Scientist: A lone tryptophan sits on a strand amid the helices and loops of this site, on a MarR family winged helix-turn-helix transcriptional regulator from Erwiniaceae.

The target is: MSNVINTESLILSHLTNHEGQTPGEIADAIGRTSGMVRRTLQTMTELGQVWRDEYTRYFTSIPDACKDLKFIEMSHKAYGYQDSGMWNCAADAWLKAFDCTKNPGLREKAINCRKACIAEANRRIPKPEPDPLLGRSYSR

The starting nanobody is: QVQLQESGGGLVQPGGSLRLSCAASGTSFSYYGMGWYRQAPGKERELVASINPNGRTLYAESVEGRFTISRDNVKNTLYLQMNSLKPEDTAMYYCRDSFYGSWGQGTQVTVSS

The two are predicted to dock like this:
């Protein structure tokens, strides 16, 4: 518990002064293992605390190159639905967010967040819809 | 976008308390992370406390047990309750959002006898 909490705090302190670093660079700087940092960054990304670009560099806010007003609007809607327990609505909002951006890092975030929402919905509703992102490229 | 305005800083004696406020305007910040940072002269900016959208809080080791971060989503305001202040807490304090990357202008906290 405290080691994981300390790692999140160290990541935020470090990145605030050194935006756009890879997990390896972060791990070296804060004295933690690469594995711990990668897992912590994944959780922090899902919670909206950090952001990832297409080169797997991490930021404490949405990167300037990724500023897309429509993506931002849809991600806010998605988080709002998640906060209300409306998992299917949240999954739909993440799909719309995916469709609003060409940035591969943001598209991957949308896919991962959508998958998490669908998994949560499946614990409550037994027949999930097929994921329409199957067969779509998120690198363009 | 979001605009941030800190307040509540000042001069206080060791052992005293202050409550910092950060008023946010623009969009609601309940959907993304917020945090308090501080910068003492000659030092890098460091995290003091953060609160994520789910209400989970995180504290720097140096302030744990003494400081409390909270938010009021209706007022769109972030707070930092600072108790048992020490001279080492002297710094400019800033709030920050983890979506737009906005910084407030800062509020000075000075702990001196």
């Amino acid at each position: 518990m405290s080691n994981v909490i300390n790692t999140e705090s160290l990541i935020l302190s470090h990145l605030t002064n050194h935006e756009g670093q890879t997990p390896g660079e972060i791990a070296d700087a804060i004295g933690r293992t690469s594995g711990m940092v990668r897992r912590t960054l994944q959780t922090m990304t899902e919670l909206g605390q950090v952001w990832r670009d297409e080169y797997t560099r991490y930021f404490t806010s949405i990167p300037d190159a990724c500023k897309d007003l429509k993506f931002i609007e849809m991600s806010h809607k998605a988080y709002g639905y998640q906060d209300s327990g409306m998992w299917n609505c949240a999954a739909d909002a993440w799909l719309k967010a995916f469709d609003c951006t060409k940035n591969p890092g943001l598209r991957e975030k949308a896919i991962n967040c959508r998958k998490a929402c669908i998994a949560e919905a499946n614990r409550r509703i037994p027949k999930p819809e097929p994921d329409p992102l199957l067969g779509r490229s998120y690198s363009r | 976008q979001v605009q941030l305005q800190e307040s509540g800083g000042g001069l206080v004696q060791p052992g005293g308390s202050l409550r910092l406020s950060c008023a946010a305007s623009g969009t609601s910040f309940s959907y993304y992370g917020m945090g308090w940072y501080r910068q003492a002269p000659g030092k890098e900016r460091e995290l003091v406390a953060s609160i994520n959208p789910n209400g989970r809080t995180l504290y720097a080791e140096s302030v744990e047990g003494r400081f409390t971060i909270s938010r009021d989503n209706v007022k769109n305001t972030l707070y930092l309750q600072m108790n048992s202040l020490k001279p080492e807490d002297t710094a400019m304090y800033y709030c920050r959002d983890s979506f737009y990357g906005s910084w407030g202008q800062g509020t000075q906290v000075t702990v001196s006898s």

Numbering each chain sequentially, without an antibody scheme, how do they meet?

Colleague: The binder's CDR3 lies against that tryptophan, target W51. CDR1 reaches target Y79, while CDR2 and the framework cover the target's N-terminal helix. All structures and binding effects here are computed predictions, not experimental findings.

Scientist: Binder Y32 grazes target H76, while F99 in CDR3 rests on target W51 and I72 and pairs backbones with I62. Should I prioritize Y32K with F99Y?

Colleague: No, predicted binding falls, so the start remains the running best. Y99 adds contacts with target I62 and Y79 and a hydrogen bond to S75, but K32 finds no steady partner and binder Y31 leaves target G80. Those losses may outweigh the gains.

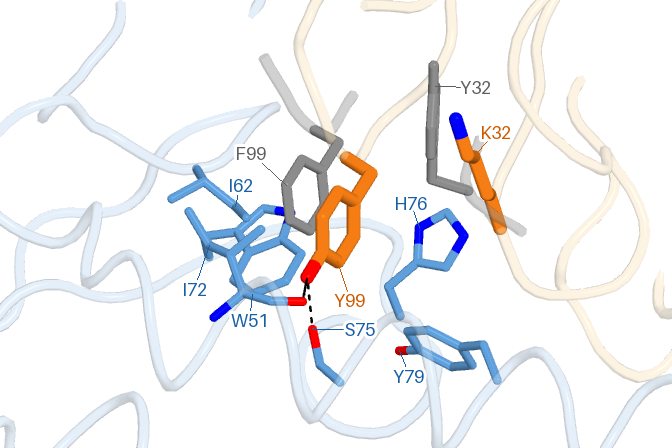
F99Y and Y32K near target W51, S75 and H76, with old side chains gray, new ones orange and target residues blue. These views use one predicted model apiece and draw its polar contacts as dashes; the text counts only contacts that most of the models share.

Scientist: Binder N52 in CDR2 skims target L47 and Q49. Binder S98 touches target Q49 and hydrogen-bonds to G48 and W51. Would N52F with S98T be worth keeping?

Colleague: No, modelled binding declines. F52 settles against target Q49, but T98 loses the serine's bonds and binder R96 loosens on target T60. Threonine's extra methyl may crowd the loop, though F52 could also be responsible.

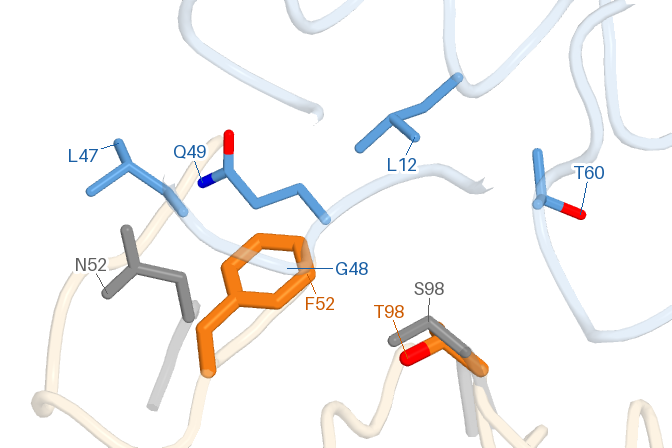
S98T and N52F beside target G48, Q49 and T60.

Scientist: Binder R96 in CDR3 forms a salt bridge with target E19 and hydrogen bonds with T60. Would binding suffer from R96L plus Y32G, which removes the ring near target H76?

Colleague: Yes, severely in the prediction, and no reliable pose emerges. Leucine cannot replace arginine's charge or hydrogen bonds, a plausible cause, although glycine might also loosen CDR1.

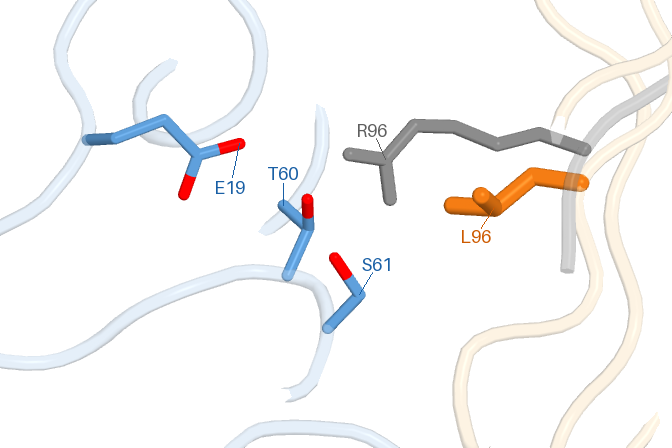
R96L with target E19, T60 and S61.

Scientist: Binder Y31 lies against target Y79 and G80, and binder S98 and F99 meet target W51. Do Y31F, S98L and F99I make the association less stable?

Colleague: Yes, it is predicted to be far less stable. The binder cannot be placed with confidence, so I can only suspect that two branched side chains fit poorly around target W51.

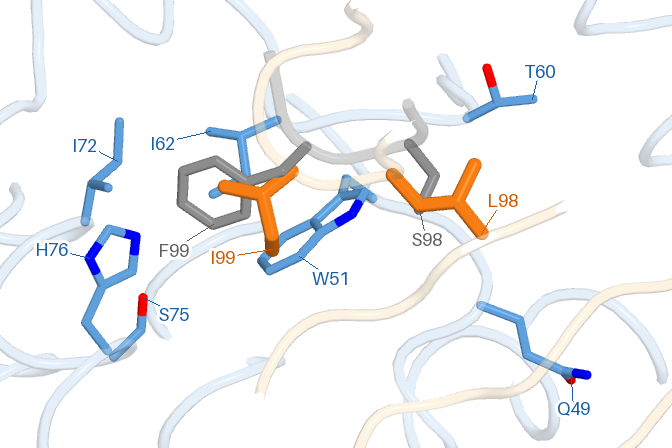
F99I and S98L near target Q49, W51 and I72.

Scientist: In CDR3, Y100 brushes target S61, I72 and H76, and G101 just reaches target S61. Should I prioritize Y100N with G101M?

Colleague: No, expected binding drops sharply, leaving no dependable pose. Such faint contacts don't explain that; perhaps the loop's shape depends on the ring or on glycine's flexibility.

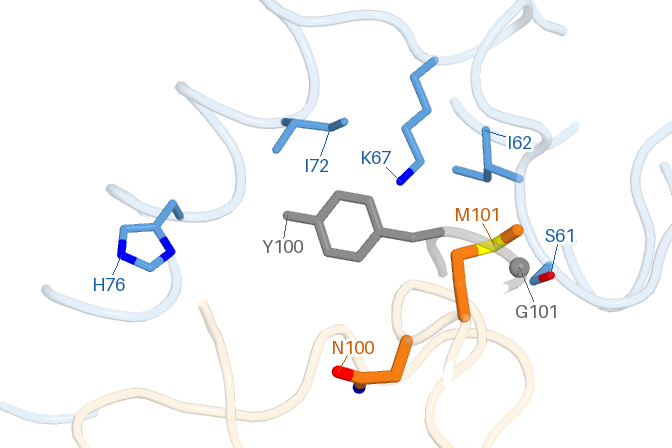
G101M and Y100N near target S61, I72 and H76.

Scientist: Binder L58 in CDR2 covers target I5, E8 and S9, while binder N52 and Y100 make only glancing contacts. Would N52A, L58I and Y100F be worth keeping?

Colleague: Yes, predicted binding improves, and this mutant becomes the running best. A52 and I58 both meet target Q49, and F100 nestles against target A65 and C66, a patch that may prefer a ring without a hydroxyl. Binder Y31 leaves target G80 and binder W103 leaves target T16. No mutation can be credited alone.

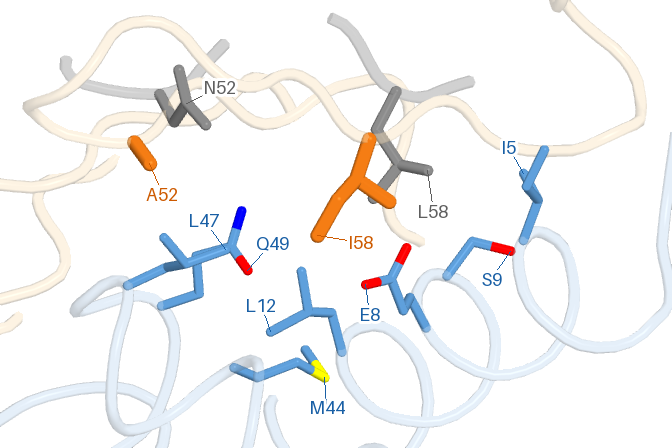
L58I and N52A beside target E8, S9 and Q49.

Scientist: Binder Y31 now contacts target H76 and Y79 and hydrogen-bonds to D83. Binder R56 forms a salt bridge with target E8, and binder F100 has its new patch. Would binding suffer with Y31K, R56D and F100H?

Colleague: Yes, computed binding suffers greatly, with no trustworthy pose. Aspartate probably repels target E8, and the other mutations may sacrifice hydrophobic packing.

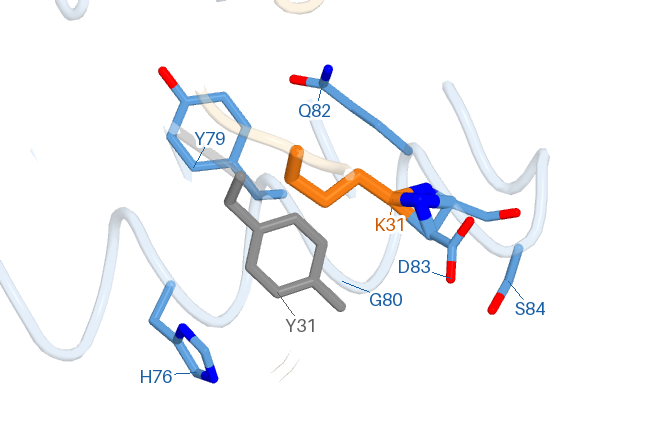
Y31K with target H76, Y79 and D83.

Scientist: Binder I58 touches target E8, S9 and Q49, while binder Y31 and R96 hold target Y79 and E19, respectively. Do Y31V, I58K and R96S destabilize the association?

Colleague: Yes, the predicted loss is large and the placement uncertain. Both mutants lacking binder R96 fare badly, suggesting its polar contacts matter, but neither isolates it.

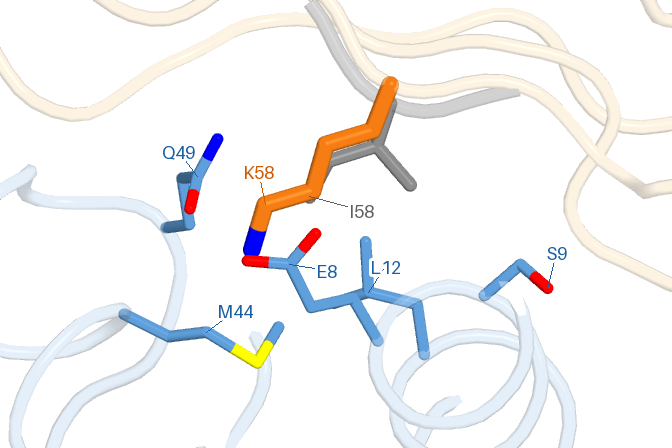
I58K, laid onto the earlier design's pose, near target E8, S9 and Q49.

Scientist: Binder F99 now sits against target I62, A65 and I72, and binder Y31 still bonds to target D83. Should I prioritize Y31F with F99L?

Colleague: There's no particular reason to; predicted binding is about unchanged, and the running best stays. F31 loses target D83 and H76 but keeps Y79. L99 retains target I62 and I72, including the backbone bond, so hydrophobic bulk may suffice there.

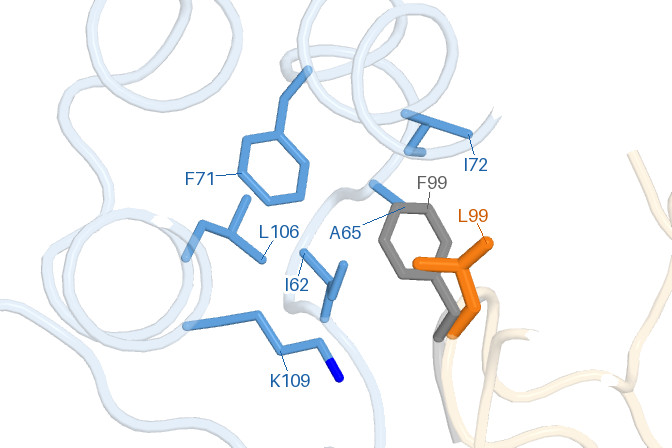
F99L among target I62, A65 and I72.

Scientist: Binder Y31 leans on target Y79, binder S98 bonds to target G48 and W51, and binder G101 skims target S61. Would Y31H, S98G and G101Y be worth keeping?

Colleague: No, modelled binding declines steeply. Y101 gains target I62, P63 and D64, but H31 keeps only its packing against target Y79, and G98 loses target G48. Binder R96 also trades some contact with target T60 for S61. The lost hydrogen bonds may outweigh the added surface.

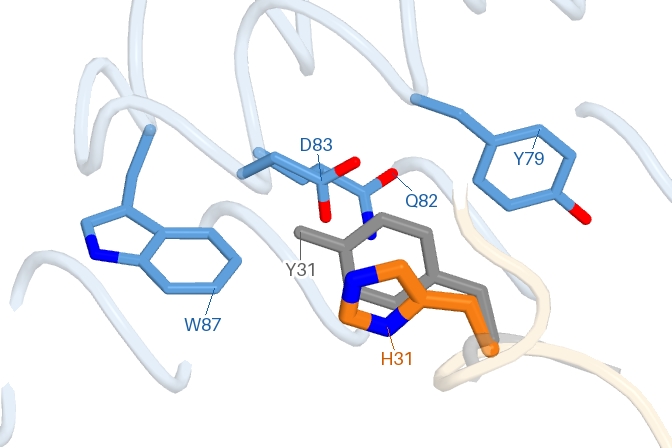
Y31H near target Y79 and D83, with the old binder laid onto the new pose.

Scientist: In CDR1, S30 has no steady partner and G33 hardly reaches target G48. Would binding suffer with S30R and G33A?

Colleague: No, it is expected to improve, and both join the running best. R30 forms a salt bridge with target D83, A33 rests on target Q49, and binder R96 gains a bond to target S61. Either charge pairing or the added methyl could be helping.

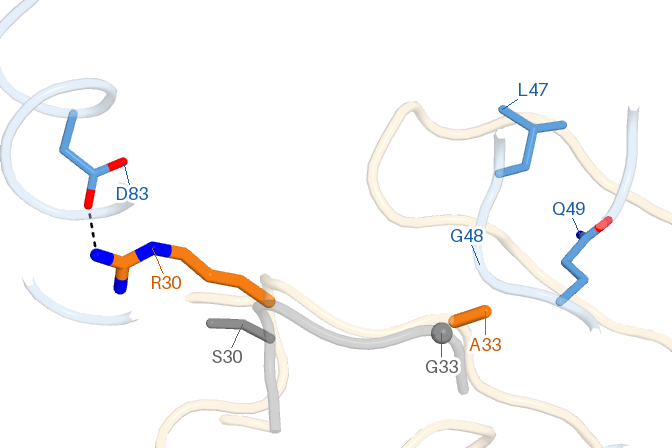
G33A and S30R beside target G48, Q49 and D83.

Scientist: With binder R30 paired to target D83 and the backbone of binder S98 bonded to target W51, do R30N and S98E make the association less stable?

Colleague: Yes, computed stability falls. N30 loses the salt bridge, while E98 keeps the backbone bond. A long, charged side chain may be awkward there, though the contacts don't establish that.

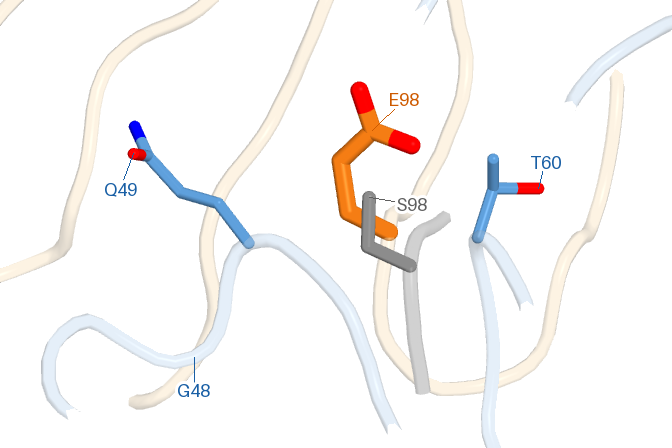
S98E near target G48, Q49 and T60.

Scientist: Should I prioritize R30S with A33S, changing the residues that meet target D83 and Q49?

Colleague: Not particularly; predicted binding is much the same, so neither is adopted. The salt bridge goes, but S33 keeps target Q49 and hydrogen-bonds to the backbone of target L47. Perhaps that compensates, or the bridge contributes little.

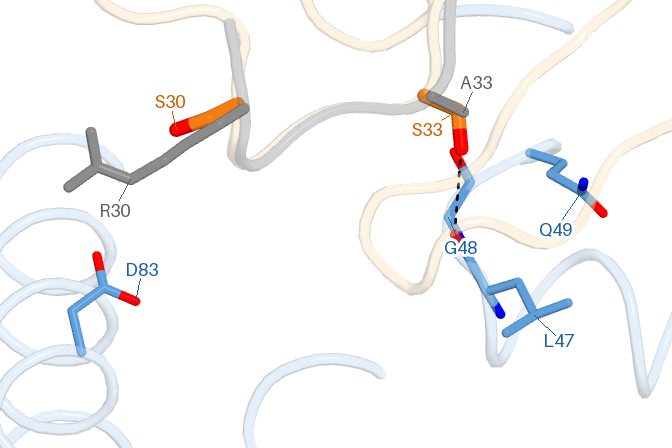
A33S and R30S with target L47, Q49 and D83.

Scientist: Binder F100 covers target A65, C66 and I72, while binder R30 and S98 still engage target D83 and W51. Would R30S, S98T and F100Y be worth keeping?

Colleague: No, expected binding declines. T98 gains a bond to target G48, but Y100 only grazes target S61 and I72, and binder positions 30 and 31 both lose target D83. The returning hydroxyl may pull the ring off its patch, although threonine could share the blame.

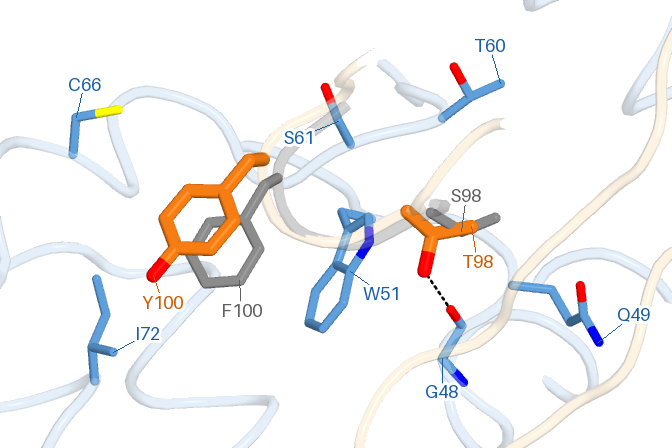
S98T and F100Y near target G48, W51, C66 and I72.

Scientist: Binder P53 in CDR2 lightly touches target L47. Would binding suffer with P53S plus R30S, again replacing the arginine facing target D83?

Colleague: No, it is predicted to hold steady, and the running best stands. Neither serine makes a lasting contact, which suggests the bridge is dispensable, though new contacts elsewhere with target H76 and N6 may compensate.

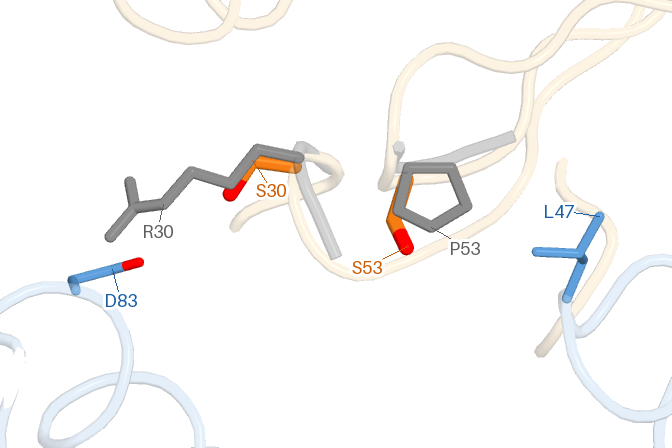
R30S and P53S with target L47 and D83.

Scientist: Binder S28 in CDR1 has no stable contact, and binder R56 pairs with target E8 and leans on target L47. Do S28G and R56H make the association less stable?

Colleague: No, modelled stability is about the same, so neither carries forward. G28 skims target H76, and H56 hydrogen-bonds to target E8 while keeping target L47. The framework gains a bond to target N17 and loses one to S13. A hydrogen bond seems able to replace this salt bridge.

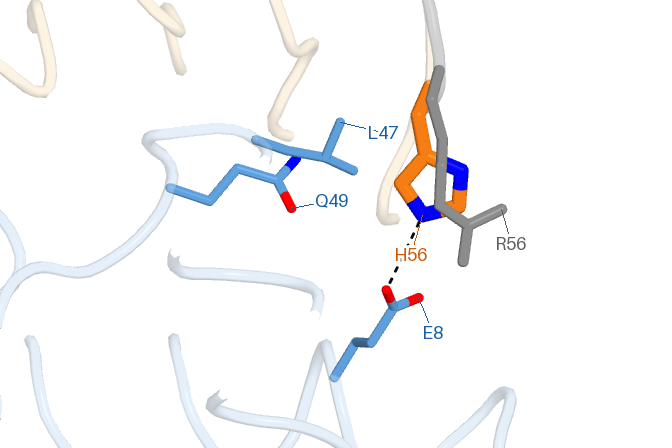
R56H beside target E8, L47 and Q49.

Scientist: Which design is best overall?

Colleague: The one carrying S30R, G33A, N52A, L58I and Y100F. It is predicted to bind far better than the start, with a confidently modelled interface.

Its sequence is: QVQLQESGGGLVQPGGSLRLSCAASGTSFRYYAMGWYRQAPGKERELVASIAPNGRTIYAESVEGRFTISRDNVKNTLYLQMNSLKPEDTAMYYCRDSFFGSWGQGTQVTVSS

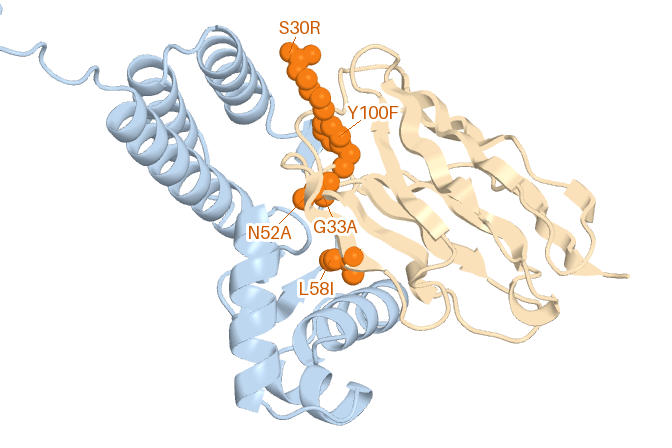
The final complex, with the target pale blue, the binder pale orange and side chains that differ from the start as orange spheres.

Scientist: What does this target want from a binder?

Colleague: Because the mutations come in groups, individual preferences are inferences. In CDR3, the predictions favor arginine at 96 for target E19 and T60, a small serine at 98 beside target W51, phenylalanine or leucine at 99 against target I62, and phenylalanine at 100 over target A65 and C66.

Elsewhere on the binder, they favor tyrosine or phenylalanine at 31 for target Y79, small residues at 33 and 52 near target Q49, arginine or histidine at 56 for target E8, and an aliphatic side chain at 58. Framework Y37, E44, R45 and L47 line the target's N-terminal helix, and the arginine at binder position 30 looks optional.

They disfavor combinations that remove binder R96, replace S98 or G101, strip the ring from 32, make 100 more polar, or point an acid at target E8.